# Substitutions in a nanobody against an anti-sigma factor antagonist

The target is an anti-sigma factor antagonist from Nocardiopsaceae: MANDAGFSVRERFRCSGATVVPVHGEIDLATADHLRDRLLRTARHRAHDCLVVDMSGLDFFDASGVRSLVAVHHELTRQGRHLALAEPAPVAARVIQALELESLFEVYPVVRMARAHADGRPVHHAPDTGCTVPGTS

The starting binder is a nanobody (VHH): QVQLQESGGGLVQAGGSLRLSCAASGYTGTFNIMAWYRQAPGKEREFVAAIDSDGDTAYADSVKGRFTISRDNAKNTVYLQMNSLKPEDTAVYYCAAQLPIRAPGRTYWGQGTQVTVSS

Computed backbone of the complex, before any changes:
């Protein structure tokens, strides 16, 4: 088992679905708290285990935005839920690389892959034809 | 320890083809995402192509129709077939592989392989 070498390859998150939140414009000291609150409110109102932040529309992103994402990450983790980042615009990609945020967040190159990927289970078991959840009766 | 090794880079004339390979070692499971990125001197690293464990693919607009990503899960290897190469494809190409959540450095990177496309 891998442990203090810095990762665990047997740990997988499980999502029954993903809520995608597109974020546009500038995230800086003046707007970062609003981003945090909006993401947390969205998470409270959705049944999905996973929240995906679509970063493709960002024009600016700095350390205050990072702190907001870390706060959301910690709160969702406390609830047994997951935060992922997807499709970072160049401005956000630079910050992600510079601060090594991939050590904390799952960062996906495109939103579609963040939505589709729920865990590391074998590929061949998607039982429905419209991503519908079977009834529980 | 996870290690990625790219191969297949080199010098090719415009209009030519190359196939890049990236073999992963030190992990016996299936990576969630395997991908190719590239970086030209003085520019930001940019996304090229990705393939997930289900075989679903995504491509940057600049390479669609010319590049094809594929993977062999039994070998933990990803490939990039690059056709109709252009001088602007000149870059160091990096392989990336993503492990499931809670692994420090959940995305692992190779050392890179140089692709140079001459006119």
């Amino acid at each position: 088992m891998a442990n203090d070498a810095g990762f665990s390859v047997r740990e997988r998150f499980r999502c029954s679905g993903a809520t995608v939140v597109p974020v546009h414009g500038e995230i800086d000291l003046a707007t970062a708290d609003h981003l945090r609150d909006r993401l947390l409110r969205t998470a409270r109102h959705r049944a999905h285990d996973c929240l995906v932040v679509d970063m493709s529309g960002l024009d600016f992103f700095d350390a205050s935005g990072v702190r907001s994402l870390v706060a959301v990450h910690h709160e969702l983790t406390r609830q047994g839920r997951h935060l992922a980042l997807a499709e970072p615009a160049p401005v956000a990609a630079r910050v992600i690389q510079a601060l090594e945020l991939e050590s904390l967040f799952e960062v996906y190159p495109v939103v579609r892959m963040a939505r589709a990927h729920a865990d590391g289970r074998p590929v061949h078991h998607a039982p429905d034809t419209g991503c519908t959840v079977p009834g529980t009766s | 320890q996870v290690q990625l090794q790219e191969s297949g880079g080199g010098l090719v004339q415009a209009g030519g083809s190359l196939r890049l390979s990236c073999a992963a070692s030190g992990y016996t499971g299936t990576f969630n995402i395997m991908a190719w990125y590239r970086q030209a001197p003085g520019k930001e690293r940019e996304f090229v192509a990705a393939i997930d464990s289900d075989g679903d693919t995504a491509y940057a607009d600049s390479v669609k129709g010319r590049f094809t990503i594929s993977r062999d899960n039994a070998k933990n290897t990803v490939y990039l077939q690059m056709n109709s190469l252009k001088p602007e494809d000149t870059a160091v190409y990096y392989c990336a592989a993503q492990l499931p959540i809670r692994a420090p450095g959940r995305t692992y990177w190779g050392q890179g392989t140089q692709v140079t496309v001459s006119s």

The site centres on the target loop from F105 to V110, flanked by helical residues including R94, E102, R112, M113 and H117. At the start, binder I33, F47, A50 and A58 cover a largely nonpolar patch formed by target Y108, P109, V110 and M113. Binder E44 and D56 form salt bridges with target R94 and R112, respectively.

All structures and changes in binding described here are computed, and none has been checked by experiment. Numbering runs sequentially along each chain rather than following an antibody scheme. Each mutant is made from and compared with the running best, initially the starting design.

1. What happens with T57P in CDR2 and G105N in CDR3? Predicted binding is about the same, and neither is kept. Proline preserves the backbone hydrogen bond from position 57 to target R112. Asparagine rests against target E106, whereas glycine only grazed target S103. The pose shifts and binder D52 gains a salt bridge to target R112, without a net benefit.

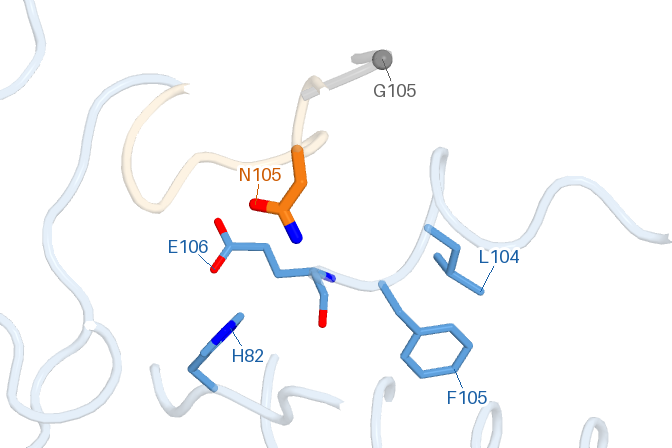
G105N near target H82, L104, F105 and E106, with the old binder laid onto the new pose, the old residue gray, the new one orange and target residues blue. Each close-up shows one of several predicted models, with close polar atoms joined by dashes; the text follows the consensus of the predictions, so the two can differ.

2. How do the CDR3 substitutions R102L and R106E fare? They leave predicted binding essentially unchanged and are not retained. Position 102 trades target E11 for R10, while position 106 still only brushes target E102. In the shifted pose, binder D52 hydrogen-bonds to target H117 and binder P104 meets target F13. Neither arginine appears essential.

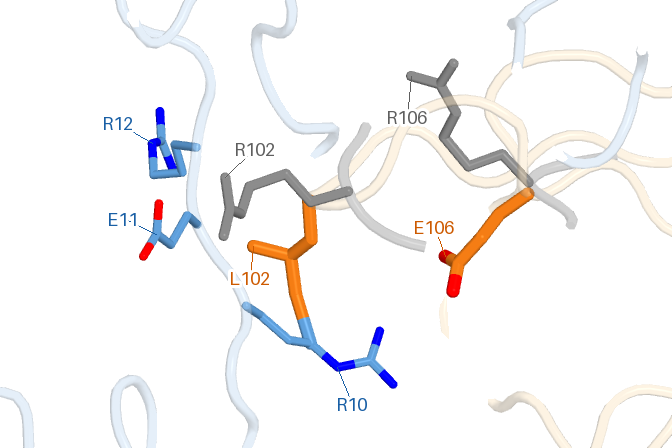
R102L and R106E with target R10, E11 and R12, the old binder laid onto the new pose.

3. What does A58D do in CDR2? Predicted binding is far weaker, so alanine stays. Its methyl group lies against target V110, and the mutant has no reliable pose. A likely reason is that aspartate brings a charge onto a nonpolar surface, where shedding water is costly.

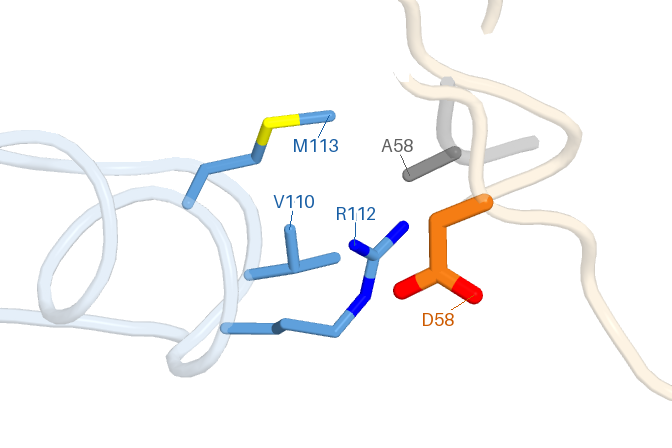
A58D with target V110, R112 and M113.

4. What follows from A50W, also in CDR2? The mutant is dropped, with much weaker predicted binding. Alanine sits against target M113, and with tryptophan no dependable binding arrangement emerges. The large indole ring probably cannot fit in the space that a methyl group fills.

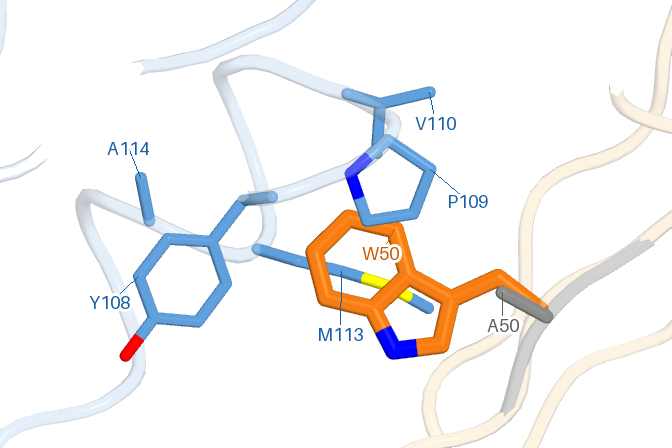
A50W laid onto the earlier design's pose, with target Y108, P109, V110, M113 and A114.

5. How does I33R in CDR1 combine with A50V in CDR2? The pair makes predicted binding far weaker, and the starting design stands. Isoleucine touched target Y108 and M113, and alanine also touched M113, but the mutant cannot be placed with confidence. Charge at position 33 or bulk at position 50 could disrupt this patch, and their effects cannot be separated.

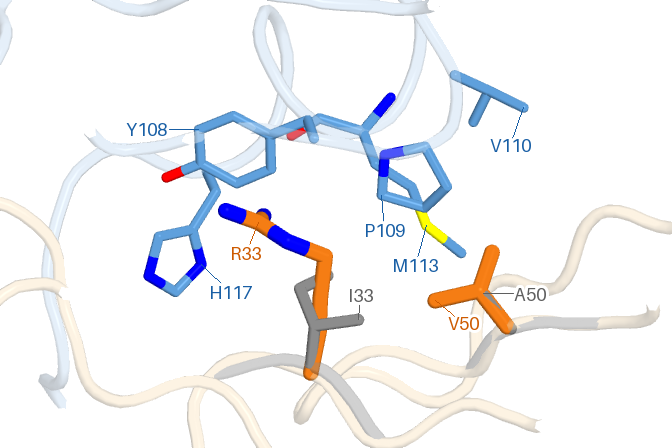
I33R and A50V laid onto the earlier design's pose, with target Y108, P109, V110, M113 and H117.

6. What is the effect of I101S in CDR3? Predicted binding is stronger, and this mutant becomes the running best. Isoleucine only skimmed target E11, H82 and E106, whereas serine hydrogen-bonds to E106. A small hydroxyl group plausibly suits these polar surroundings better. The pose also moves, adding a hydrogen bond and packing between binder D52 and target H117, and bringing binder P104 against target H73.

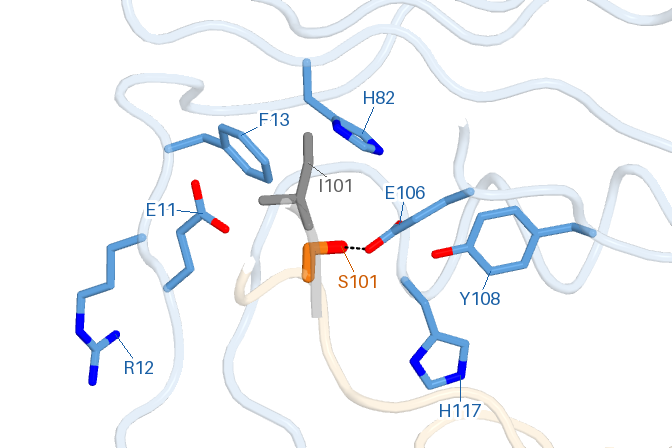
I101S with target residues including E11, H82, E106 and H117.

7. What comes of P100Y with A103S in CDR3? Together they give weaker predicted binding and are set aside. Proline had no steady partner, and tyrosine only just reaches target E106. Position 103 loses its faint touch on target E11, and the altered pose separates binder P104 from target H73. These losses may matter, but neither substitution can be blamed alone.

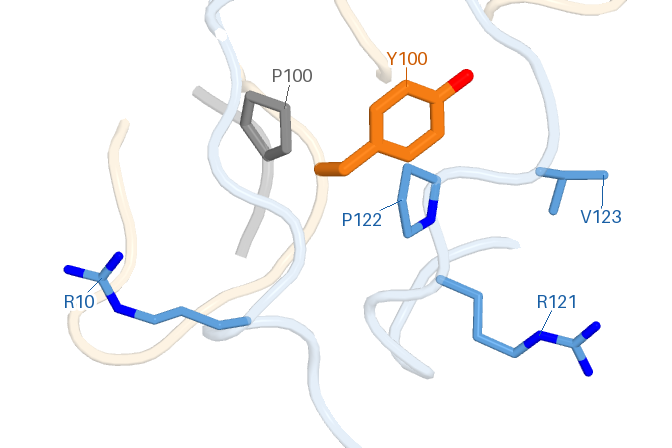
P100Y with target R10, R121, P122 and V123.

8. What if P100Y comes with N32D in CDR1? Predicted binding is stronger, and both join I101S in the running best. In a shifted pose, the previously unengaged position 100 lies against target E106 and Y108, hydrogen-bonds to the backbone of target V107 and makes a backbone hydrogen bond with target R12. This seems to outweigh the losses: position 32 gives up its hydrogen bonds to target Y108 and H117, while binder Q98 and P104 stop resting on target Y108 and H73, respectively. The contrast with mutant 7 suggests that the tyrosine's value depends on the accompanying residues.

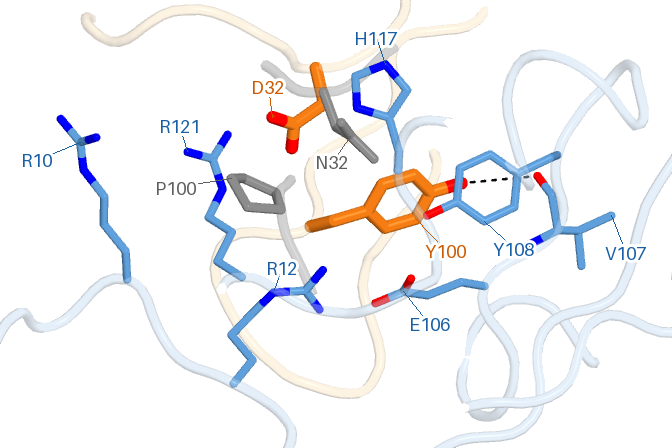
P100Y and N32D with target residues including R12, E106, V107, Y108 and H117.

9. How does P104Y in CDR3 turn out? Proline is retained, because predicted binding is weaker. It lightly touched target S103, while tyrosine finds no lasting partner. As the pose moves, binder Y100 gains contact with target H117 but loses its hydrogen bonds to target R12 and V107. Proline's rigidity may help hold the loop in shape.

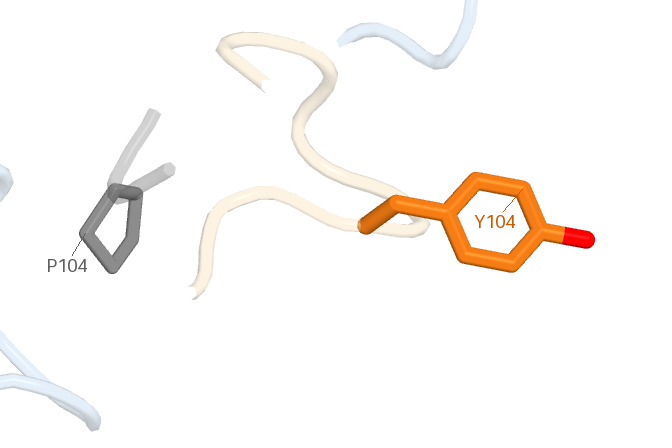
P104Y with the old binder laid onto the new pose and no target residue close enough to draw.

10. What does Y100P do on its own? This reversion weakens predicted binding, so tyrosine stays. Proline merely grazes target E11, giving up the packing on target E106 and Y108 and the hydrogen bonds to target R12 and V107. Binder D32 and I33 reach target H117 in the new pose, but do not compensate. This isolates a contribution from the tyrosine in this background.

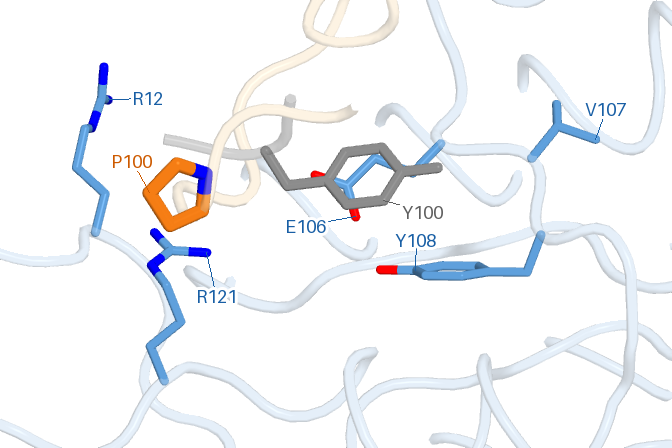
Y100P with target R12, E106, V107, Y108 and R121.

11. What about Y100P together with S101I? Predicted binding is again weaker, and the running best holds. Isoleucine settles against target H82 and E106, where serine had only brushed target R12, but position 100 loses all steady contact. The shift also parts binder D52 from target H117 and breaks a hydrogen bond between binder W109 and target E102. The isoleucine's packing apparently cannot replace what is lost.

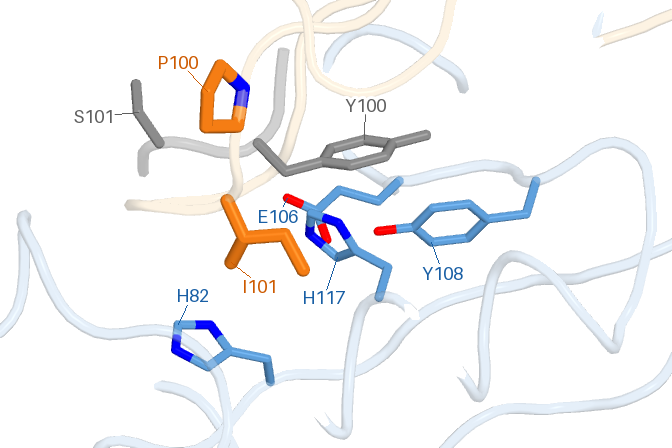
S101I and Y100P with target H82, E106, Y108 and H117, the old binder laid onto the new pose.

12. How does T57P fare alone? It yields weaker predicted binding and is discarded. The backbone hydrogen bond to target R112 survives, but the pose changes. Binder D52 leaves target H117 for a salt bridge with target R112, while binder Y100 gains target H117 and loses its bond to target R12. The local contact does not explain the result, and the neutral outcome of mutant 1 suggests that context matters.

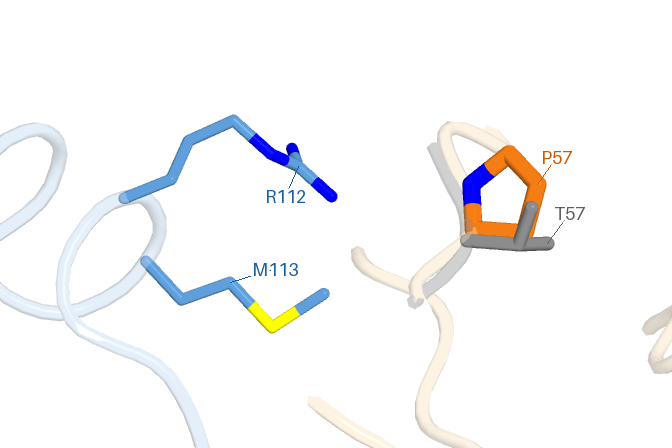
T57P with target R112 and M113.

13. What results from Q98Y in CDR3? Predicted binding becomes stronger, and the substitution enters the running best. Glutamine's hydrogen bond to the backbone of target V107 gives way to packing on target P109. Aromatic faces often pair well with proline rings, which may explain the gain. In the adjusted pose, binder Y100 also rests on target V107, although its bond to target R12 disappears and binder D52 leaves target H117.

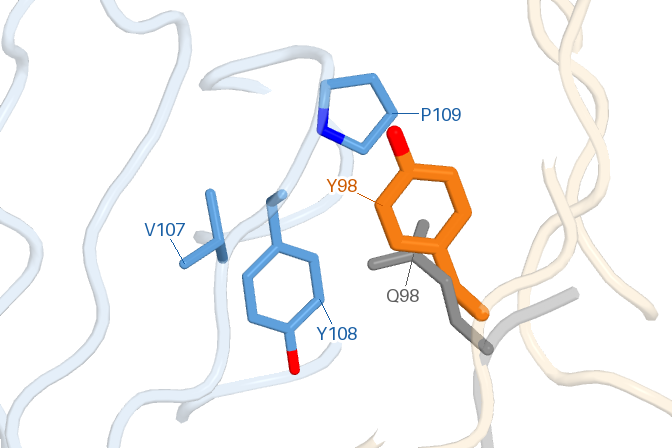
Q98Y with target V107, Y108 and P109.

14. With binder Y98 in place, what does Y100P do? The result is weaker predicted binding, and Y100 remains. Tyrosine lay against target E106, V107, Y108 and H117 and hydrogen-bonded to the V107 backbone, while proline scarcely reaches E106. Binder D32 picks up target H117 as the pose shifts, but neither that nor Y98 appears to replace the missing ring.

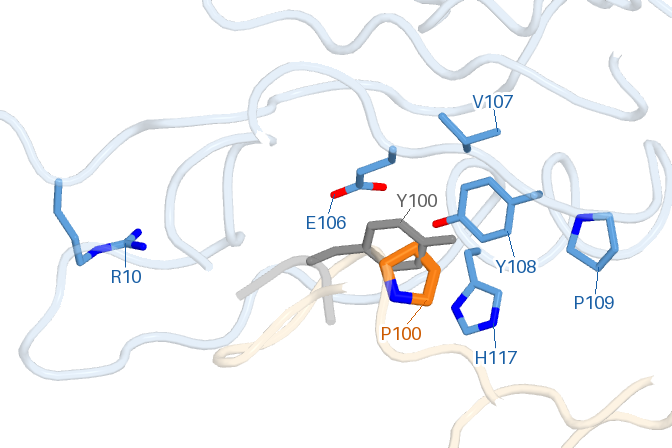
Y100P with target R10, E106, V107, Y108, P109 and H117.

15. How does the design respond to S101E? Predicted binding weakens, so serine is kept. Serine has no steady target contact in the running best, and glutamate only skims target R10. The contacts therefore do not explain the loss. Together with mutant 6, it hints that a small side chain suits this position.

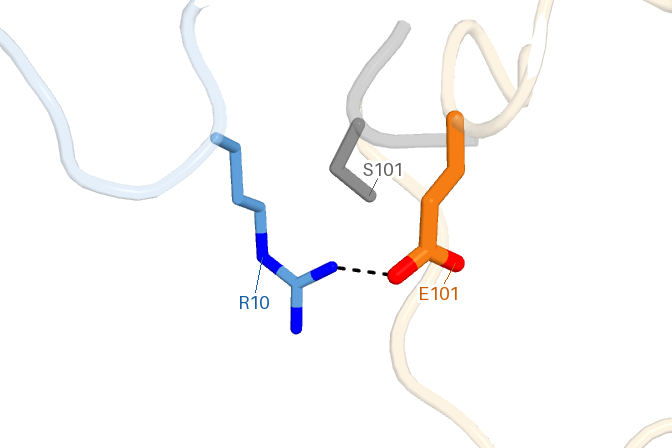
S101E with target R10.

16. What happens with T107V in CDR3? Predicted binding hardly changes, and threonine stays. Both side chains lean on target E102. Valine has a similar shape but replaces the hydroxyl with a methyl group, so this contact seems to need no hydroxyl.

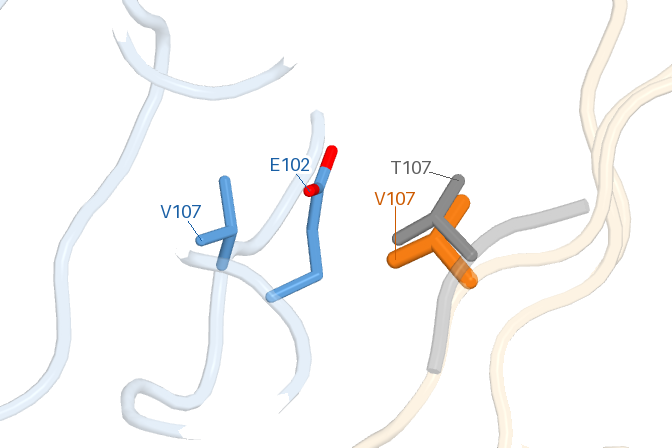
T107V with target E102 and V107.

17. What is the effect of Y98F? Predicted binding stays about level, and the running best keeps tyrosine. Phenylalanine lies against target P109 just as tyrosine does. This suggests that the ring supplies the benefit and the hydroxyl adds little.

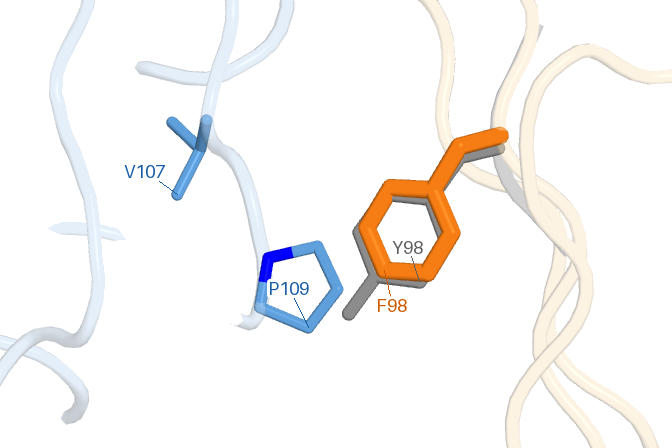
Y98F with target V107 and P109.

The overall best is mutant 13, carrying N32D, Q98Y, P100Y and I101S: QVQLQESGGGLVQAGGSLRLSCAASGYTGTFDIMAWYRQAPGKEREFVAAIDSDGDTAYADSVKGRFTISRDNAKNTVYLQMNSLKPEDTAVYYCAAYLYSRAPGRTYWGQGTQVTVSS

Its predicted binding is far stronger than that of the starting design, although the modelled interface is only moderately confident.

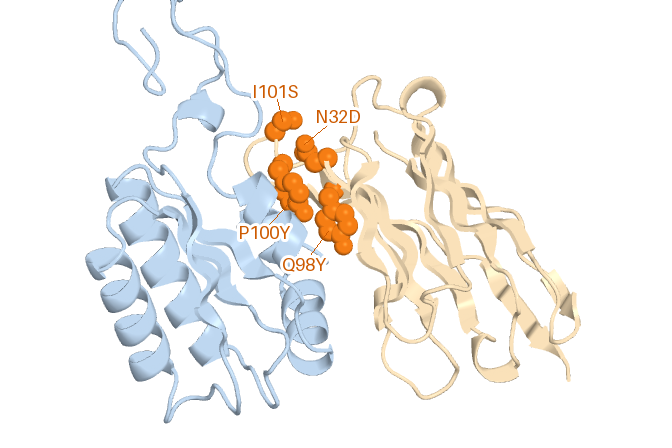
The whole final complex, with the target pale blue, the binder pale orange and the side chains that differ from the start as orange spheres.

Against this target, the predictions favor close nonpolar cover of target Y108, P109, V110 and M113. Binder I33 and F47 supply larger hydrophobic groups, while positions 50 and 58 appear to suit small, uncharged ones. Salt bridges from binder E44 and D56 to target R94 and R112 are present in both the starting and final designs, though no substitution tests them.

In CDR3, the predictions favor tyrosine or phenylalanine at 98 against target P109, and tyrosine at 100 along target E106 to Y108. The latter helps in designs carrying D32, whose own contribution is unresolved. Serine at 101 and proline at 104 are preferred to the alternatives tried, while binder position 107 accepts threonine or valine. The predictions argue most strongly against aspartate at 58, tryptophan at 50 and I33R paired with A50V. They also disfavor proline at 57 or 100 in the improved designs.